The target is a protein containing a response regulatory domain. Its binding site is a stretch of helices and loops where exposed tryptophan and leucine side chains lie beside a group of charged residues, most of them acidic. Every structure and binding outcome described here comes from computation, not experiment.

Target sequence: MSTVLVYADRADVRERVKAAIGTVPDQQLGEIEFVDVTDGRVLVAAVDHGEVDLCVLDAEATPEGGMGLSRQLKNEITDCPPTILLVARQDDRWLATWSLADAVVTHPVDPDELTAAVVGLLRARASGAPVRRPVTYAAHGTSEP

Starting design, a minibinder of 78 residues: RRGNPPKLPKGSPEWKRQIDQEYEDFNEARGRIIERGRRAMDAAKGDEEEEERVKREFEREIAKLTKEHQEYMREIKA

Predicted complex (target, then binder):
């Protein structure tokens, strides 16, 4: 069982993310438990407690966007789980790079793209592979490592 | 809020409100820096030297804000 935290202030975004991924996106990962979070303090506390295997963070969340939170998690938490940023536009890739996110998906969320990123990152985490590079994009168009 | 935070009894309602207020202030300031960075980068498009300047200024502003926030929170919780 893997725990996927979904951070967004809007319920329609959180529900779209969960619907795109589903509870069994991959036979070998088993079931995914989703945790909805709307508050950055709750997010940081949950990740710091060590019960989160992957974070999906809406960069467009208010009052606190996912880009800053991703950077904060990566800087403050040893063995920080992988983070996926949902961004509004491709022109924000430099901010996504700064945020140290492990993958970036552009709104509106493509279910196949998001699921591939989630499964890929969760499989890498299960194998113990370290995430040492600033950003790994799930699709083509990687700008910089 | 760049001075030392008032010392309040840990766990008190006032202490919790102090933490909440600092977090709200931090988030608002960080959001403003990110939005300014977006606009500055949009204006610098096509000018590689200016794009690099925008990134460095953005990183400096964020690092300063983050350091001040962490120090303030540490003092609140001390």
């Amino acid at each position: 069982m893997s725990t996927v935290l979904v951070y967004a202030d809007r319920a329609d975004v959180r529900e779209r993310v969960k619907a795109a991924i589903g509870t069994v996106p991959d036979q070998q990962l088993g079931e995914i438990e989703f945790v909805d979070v709307t508050d950055g303090r709750v997010l940081v506390a949950a990740v710091d407690h060590g019960e989160v295997d992957l974070c999906v963070l809406d960069a467009e969340a208010t009052p606190e966007g996912g880009m800053g939170l991703s950077r904060q998690l990566k800087n403050e938490i040893t063995d920080c789980p992988p983070t996926i940023l949902l961004v509004a536009r491709q022109d924000d890739r430099w901010l996504a790079t700064w945020s140290l996110a492990d993958a970036v998906v552009t709104h509106p969320v493509d279910p196949d793209e998001l699921t591939a990123a989630v499964v890929g990152l969760l499989r890498a985490r299960a194998s113990g592979a370290p995430v040492r590079r600033p950003v790994t994009y799930a699709a083509h168009g990687t700008s910089e490592p | 809020r760049r001075g030392n935070p008032p010392k309040l009894p840990k766990g008190s309602p006032e202490w919790k409100r102090q933490i909440d207020q600092e977090y709200e202030d931090f988030n608002e300031a960080r959001g403003r820096i990110i939005e300014r960075g977006r606009r500055a980068m949009d204006a610098a498009k096509g000018d590689e030297e200016e794009e690099e300047r925008v990134k460095r200024e953005f990183e400096r502003e964020i690092a300063k804000l983050t350091k001040e926030h962490q120090e303030y929170m540490r003092e609140i919780k001390a």

The binder meets the site with two helices. Its Ile34 and Met41 on the first, with Lys55, Phe58 and Ile62 on the second, cover the target's hydrophobic patch of Trp94, Leu95 and Trp98. The first helix also supplies salt bridges, from Asp20 to target Arg41, Arg30 to Glu64, Arg38 to Glu60 and Asp92, and Asp42 to Arg89. Each round makes replacements in the best binder so far, called the parent, and is judged against it.

Round 1 introduces Lys55His in the second helix, and the modelled interaction gets weaker. Both side chains rest against target Trp94, so the contacts leave the difference unexplained. The flexible methylene chain of lysine may follow the indole surface better than a short, rigid ring does. The starting design remains the parent.

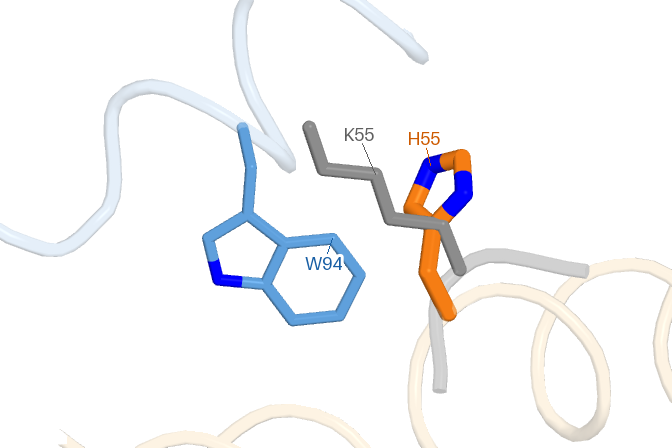
Lys55His beside target Trp94, with the old side chain in gray, the new one in orange and the target in blue. Throughout, dashed lines are the polar contacts of just the one model drawn; the text goes by what most predictions agree on, which may be fewer bonds.

Round 2 combines Asn27Ala and Arg30Gln in the first helix, a pair predicted to stabilize the complex. Ala27 still touches target Glu64 but lacks the hydrogen bond that asparagine makes to it. Gln30 stays against target Gly68, giving up the arginine's salt bridge to Glu64 and its hydrogen bonds to Gln72 and the Gly68 backbone. Polar bonds must repay the cost of shedding water and immobilizing side chains, and perhaps these do not. Neither replacement can be credited alone, and both pass into the new parent.

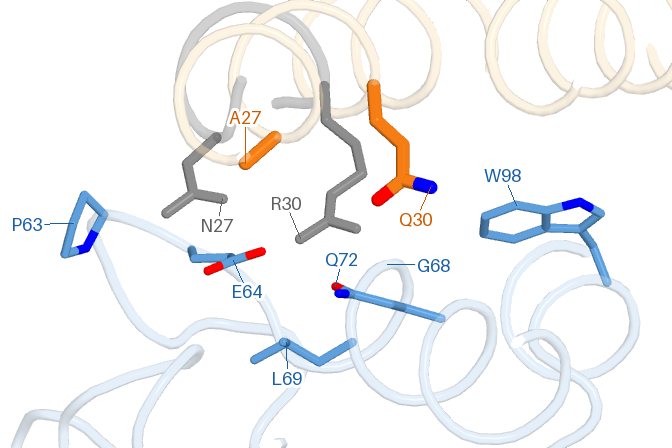
Asn27Ala and Arg30Gln near target Glu64, Gly68 and Gln72.

With Ile34Val in round 3, the modelled interaction gets much weaker. In the parent, this first-helix isoleucine lies against target Leu95 and Trp98. Valine, one carbon smaller, only grazes Leu95 and no longer reaches Trp98, and added contact between binder Arg38 and target Asp92 does not compensate. Dispersion forces fade steeply with distance, which may explain why so small a deletion costs so much.

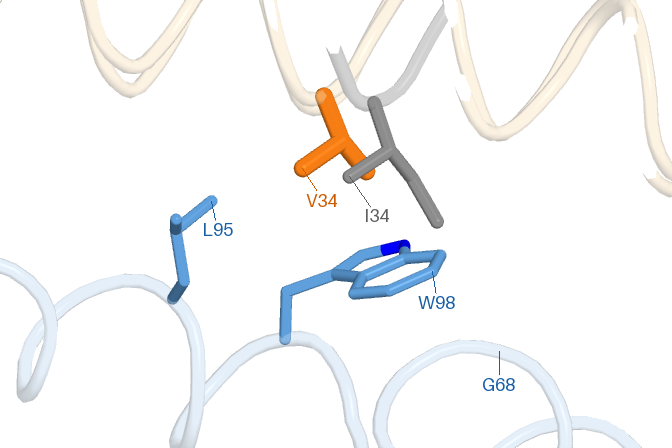
Ile34Val with target Gly68, Leu95 and Trp98.

Round 4 tries Ile34Lys, which is expected to reduce affinity greatly. Lysine keeps contact with target Leu95 and adds a salt bridge to Glu60 and a hydrogen bond to the Ala59 backbone, but it loses Trp98. The binder also shifts, bringing its Ala27, Phe58 and Glu59 against target Pro63, Met67 and Trp98, respectively, while its Arg38 loses its packing with Arg89. The new polar bonds seem a poor exchange for a close hydrophobic fit, and Ile34 stays.

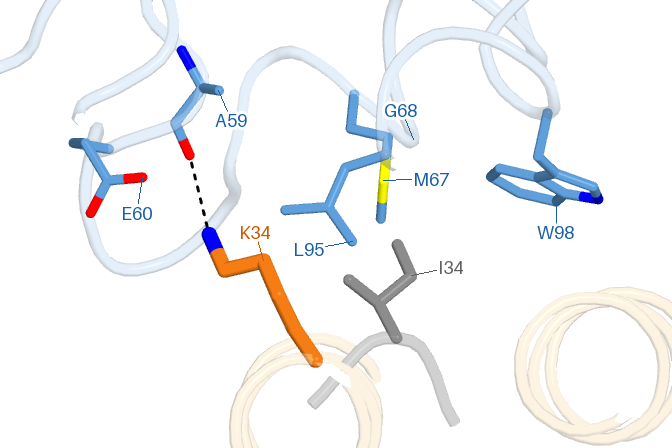
Ile34Lys among target Ala59, Glu60, Leu95 and Trp98.

Tyr23His and Phe58Lys, made together in round 5, are predicted to destabilize the complex severely. In the parent, Tyr23 on the first helix leans on target Arg41, and Phe58 on the second touches Trp94, Leu95 and Trp98. The variant cannot be placed reliably on the target, so its contacts are unknown. A charge facing the hydrophobic patch is a plausible cause, although the smaller ring at position 23 may contribute.

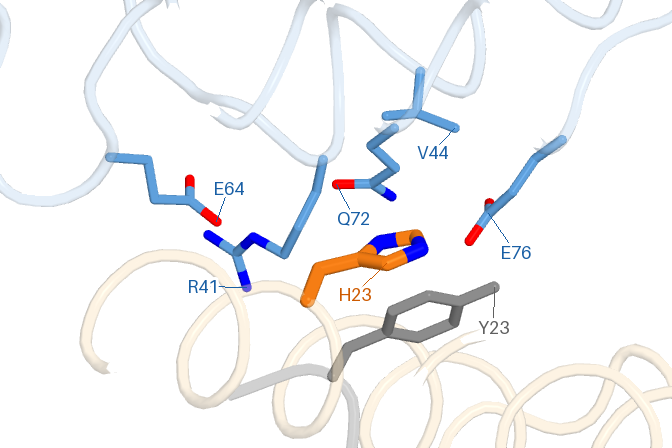
Tyr23His with target residues including Arg41, Glu64 and Gln72.

Round 6 makes Arg38Tyr in the first helix, and expected affinity falls sharply. The parent's arginine bridges target Glu60 and Asp92 while lying against Arg89, despite their like charges. Tyrosine has no positive charge to offer the two carboxylates, which probably accounts for the loss, though no dependable bound arrangement emerges to confirm it.

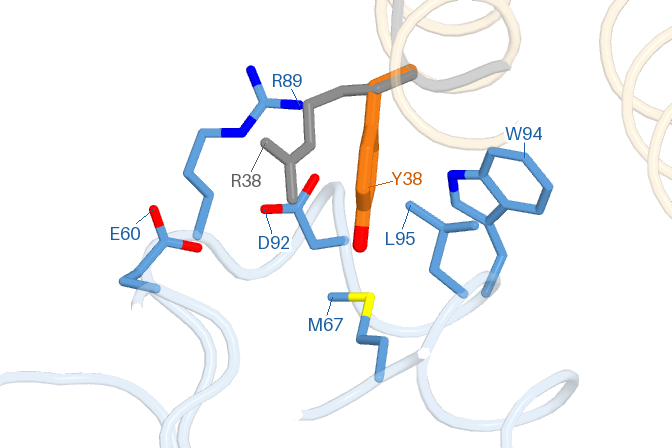
Arg38Tyr laid onto the parent's pose, near target Glu60, Arg89 and Asp92.

In round 7, Gln30Leu weakens the modelled interaction. Leucine sits against target Gly68 just as glutamine does, so no lost contact explains the result. With target Glu64 and Gln72 in the vicinity, a neutral amide may suit this polar region better than a branched hydrocarbon. The parent keeps Gln30.

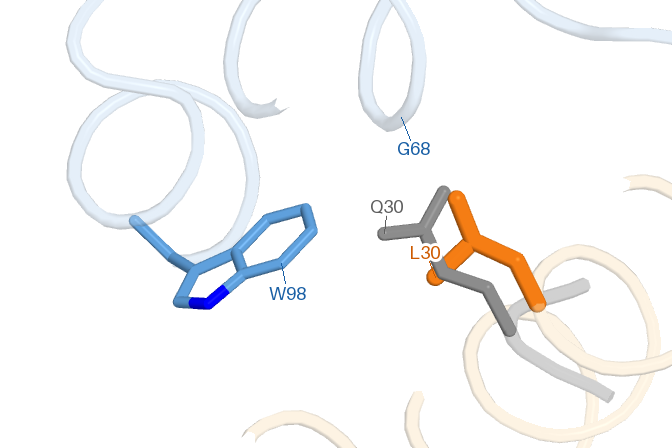
Gln30Leu beside target Gly68 and Trp98.

Arg38Phe, the replacement in round 8, is predicted to destabilize the complex greatly. The binder's position is again uncertain, but a phenyl ring cannot reproduce the arginine's salt bridges to target Glu60 and Asp92. Aromatic rings with and without a hydroxyl both fare badly here, which suggests that this acidic spot calls for charge and reach more than bulk.

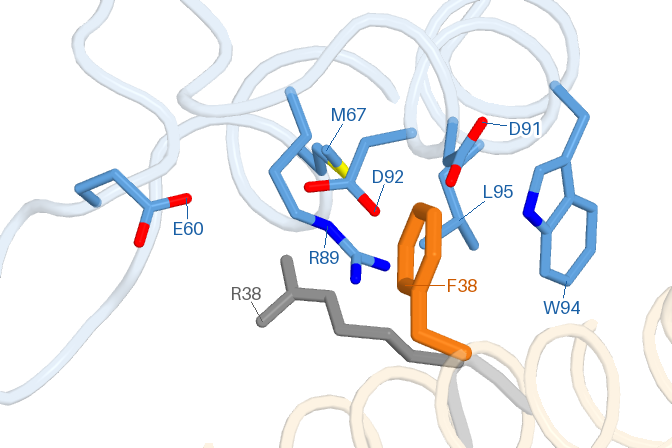
Arg38Phe laid onto the parent's pose, with target Glu60, Arg89, Asp92 and Leu95.

Round 9 pairs Ile34Thr with His69Asn, and the modelled interaction gets weaker. Threonine keeps contact with target Leu95 but loses Trp98. On the second helix, His69 only brushes target Glu76, and asparagine finds no lasting partner. The binder moves, so that its Tyr23 meets and hydrogen-bonds to target Glu64, its Ala27 touches Pro63, and its Arg38 no longer rests on Arg89. Poorer hydrophobic packing at position 34 would agree with the valine and lysine results, but this round does not separate the two replacements.

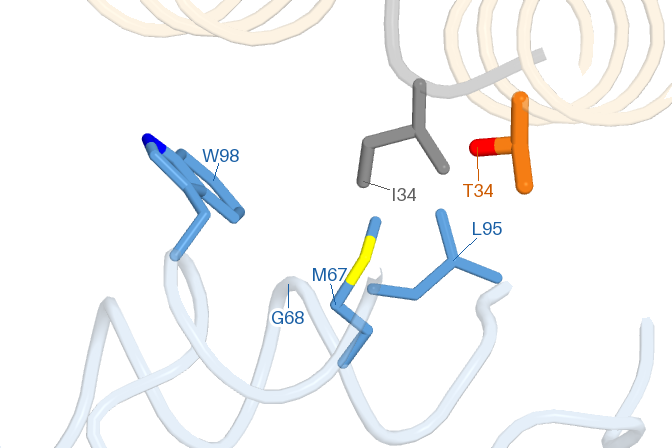
Ile34Thr with target Met67, Gly68, Leu95 and Trp98.

Asp20Glu and Ala27Arg follow in round 10, both in the first helix, and are expected to reduce affinity. Arg27 keeps the alanine's contact with target Glu64 and adds a salt bridge to it. Glu20, however, hardly meets target Arg41, with which the shorter aspartate forms a close ion pair. The bridge gained apparently does not repay the one lost, and conserving a charge need not conserve its geometry.

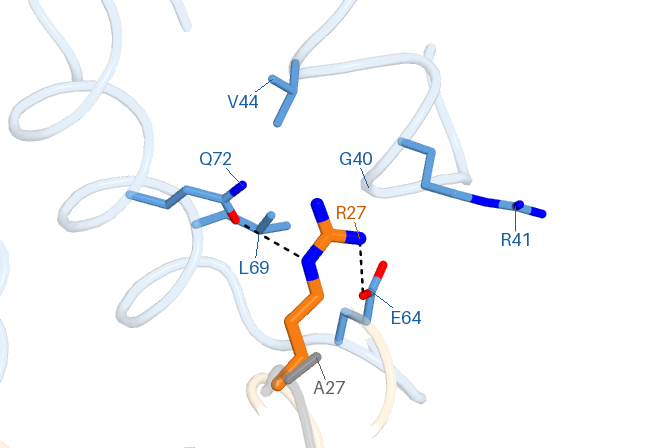
Ala27Arg near target Arg41, Glu64 and Leu69.

Round 11 brings Tyr23Trp and Phe58Gln, and the modelled interaction becomes far weaker. No trustworthy placement is found, so the fate of the parent's contacts, Tyr23 with target Arg41 and Phe58 with the hydrophobic patch, cannot be followed. A polar amide is probably a poor cover for that patch, and the larger indole may crowd Arg41. Either or both could be responsible.

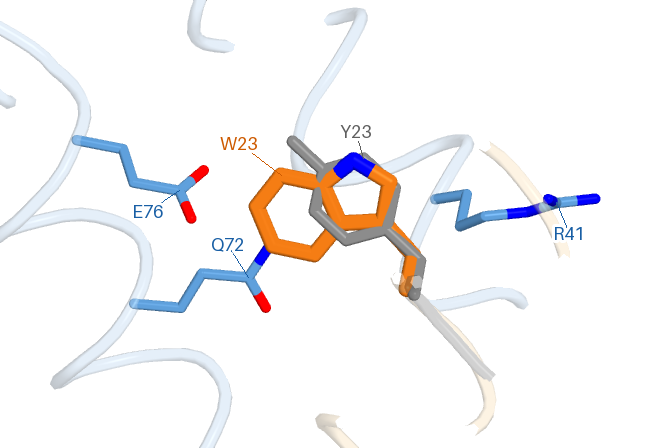
Tyr23Trp laid onto the parent's pose, with target Arg41, Gln72 and Glu76.

In round 12, the neighbouring replacements Phe58Leu and Glu59Gln are predicted to destabilize the complex severely. The parent's Phe58 spans target Trp94, Leu95 and Trp98, whereas Glu59 only skims Trp98, and the variant's contacts are unresolved. Loss of the ring is the likelier cause, hinting that hydrophobicity alone is insufficient, although the accompanying change of charge leaves this open.

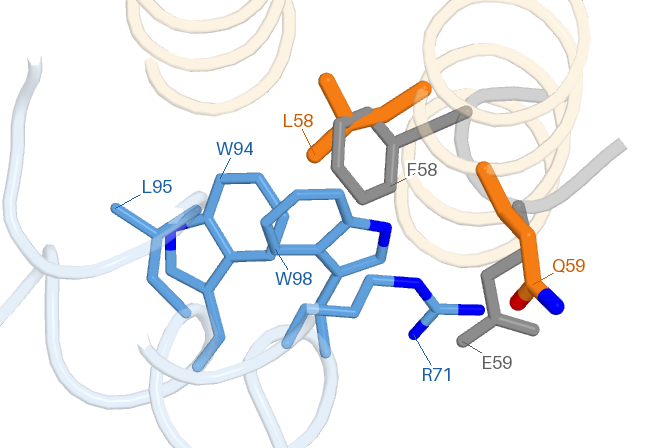
Phe58Leu and Glu59Gln facing target Arg71, Trp94, Leu95 and Trp98.

Round 13 joins Gly37Ile to Lys45Ala, with a large expected reduction in affinity. In the parent, Gly37 on the first helix lies just within reach of target Trp94, and Lys45 in the connecting loop forms a salt bridge with target Asp91. Alanine cannot make that bridge, and isoleucine may intrude on space the tryptophan needs. With two changes and no reliable picture of the complex, the blame cannot be divided.

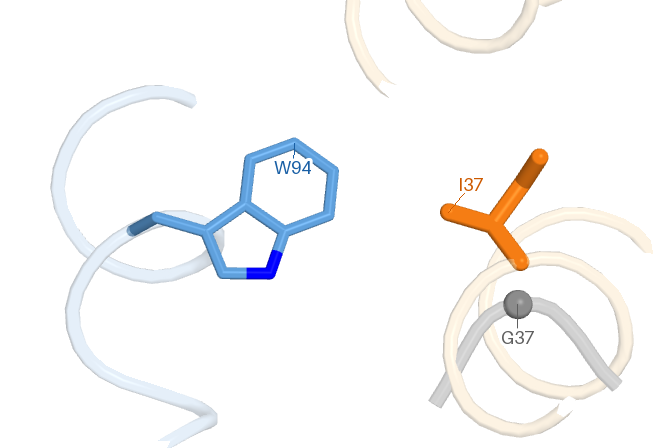
Gly37Ile next to target Trp94.

Ile62Met, on the second helix in round 14, is expected to enhance affinity. Both residues lie against target Trp98, so the gain involves no new partner. Methionine is unbranched and flexible, and its polarizable sulfur interacts well with aromatic rings, so it may fit the indole more closely. This design becomes the parent, carrying Met62 along with Ala27 and Gln30.

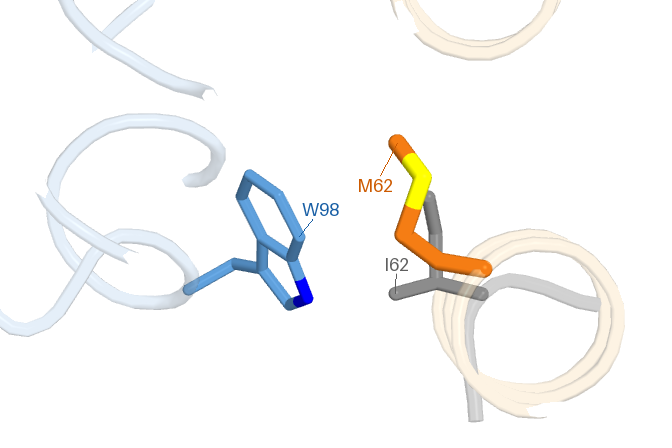
Ile62Met beside target Trp98.

Round 15 makes Arg32Glu in the first helix and Glu51Gln in the second, leaving the modelled interaction essentially unchanged. Neither position has a persistent contact with the target before or after, which probably explains why their charges can be altered together. The replacements are not carried forward.

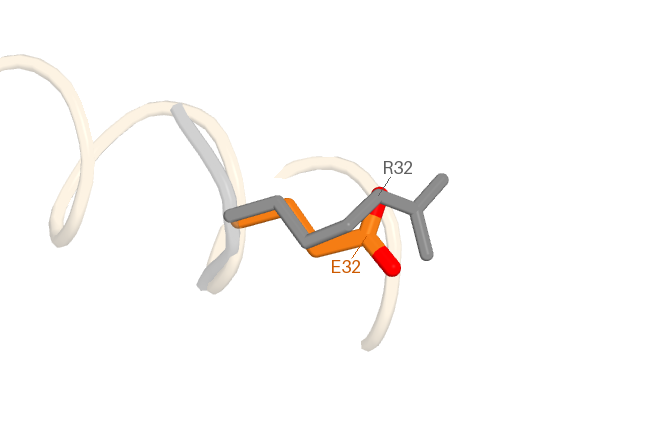
Arg32Glu, with no target residue close enough to be drawn.

In round 16, Glu59Leu is predicted to destabilize the complex. Like the glutamate it replaces, the leucine makes only glancing contact with target Trp98, and the contacts offer no clear reason for the loss. A nonpolar side chain at the rim of the patch presumably gains little unless it actually packs there. Glu59 is retained.

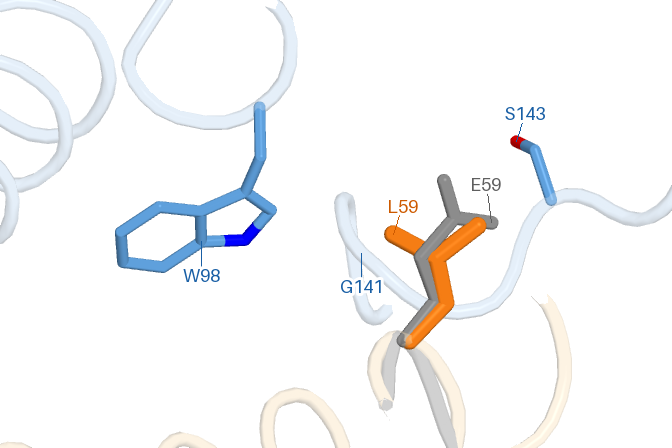
Glu59Leu with the parent laid onto the new pose, near target Trp98, Gly141 and Ser143.

Lys16Tyr accompanies Arg32Glu in round 17, and expected affinity stays about the same. Neither the old nor the new side chains at these first-helix positions engage the target steadily, so the added aromatic ring seems to have nothing to work on. The parent is unchanged.

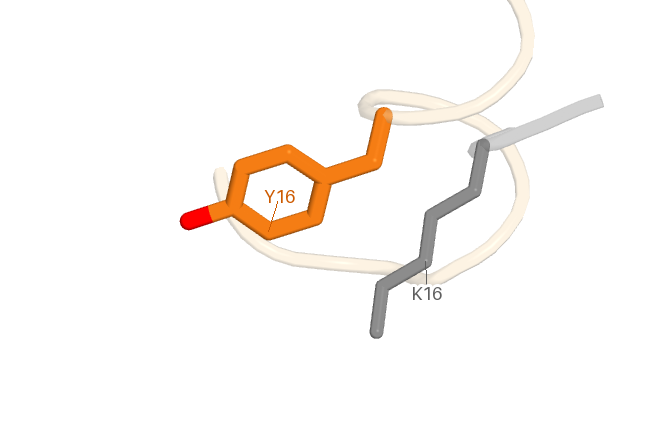
Lys16Tyr, with no target residue near enough to appear.

With Phe58Val in round 18, the modelled interaction gets much weaker. The variant has no well-defined position on the target, and valine is probably too short to span target Trp94, Leu95 and Trp98 as phenylalanine does. Because this replacement is made alone, it shows that the prediction depends on Phe58 itself. It also makes loss of the ring a credible explanation for the paired rounds that place lysine, glutamine or leucine here.

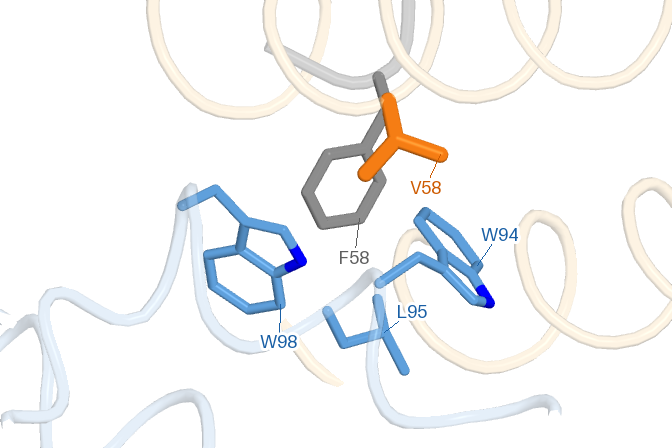
Phe58Val facing target Trp94, Leu95 and Trp98.

The best design overall is that of round 14, carrying Asn27Ala, Arg30Gln and Ile62Met. Its modelled interaction is far stronger than that of the starting design, and its interface is predicted with confidence.

Final sequence: RRGNPPKLPKGSPEWKRQIDQEYEDFAEAQGRIIERGRRAMDAAKGDEEEEERVKREFEREMAKLTKEHQEYMREIKA

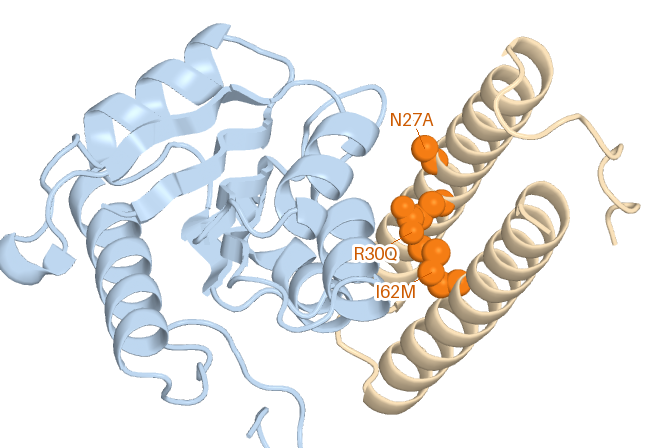
The whole final complex, with the target in pale blue, the binder in pale orange and the side chains that differ from the start as orange spheres.

Against this target, the predictions favor a binder that closely covers Trp94, Leu95 and Trp98. On the binder, that means phenylalanine at 58, isoleucine at 34 and methionine in preference to isoleucine at 62, with Met41 and Lys55 lying against target Trp94. Around this core they favor complementary charges, most clearly binder Arg38 between target Glu60 and Asp92. The best design also keeps bridges from its Asp20, Asp42 and Lys45 to target Arg41, Arg89 and Asp91, though none is tested alone. Opposite target Glu64 and Gly68, the preferred combination is a small alanine at 27 and a neutral, polar glutamine at 30.

The predictions disfavor smaller or polar side chains at binder positions 34 and 58, aromatic rings at 38, histidine at 55, and leucine at 30 or 59. Bulk at 37 combined with loss of Lys45 is also costly, while the replacements tried away from the interface make little difference. In these models, a new salt bridge does not pay when it comes at the expense of hydrophobic packing or an existing ion pair.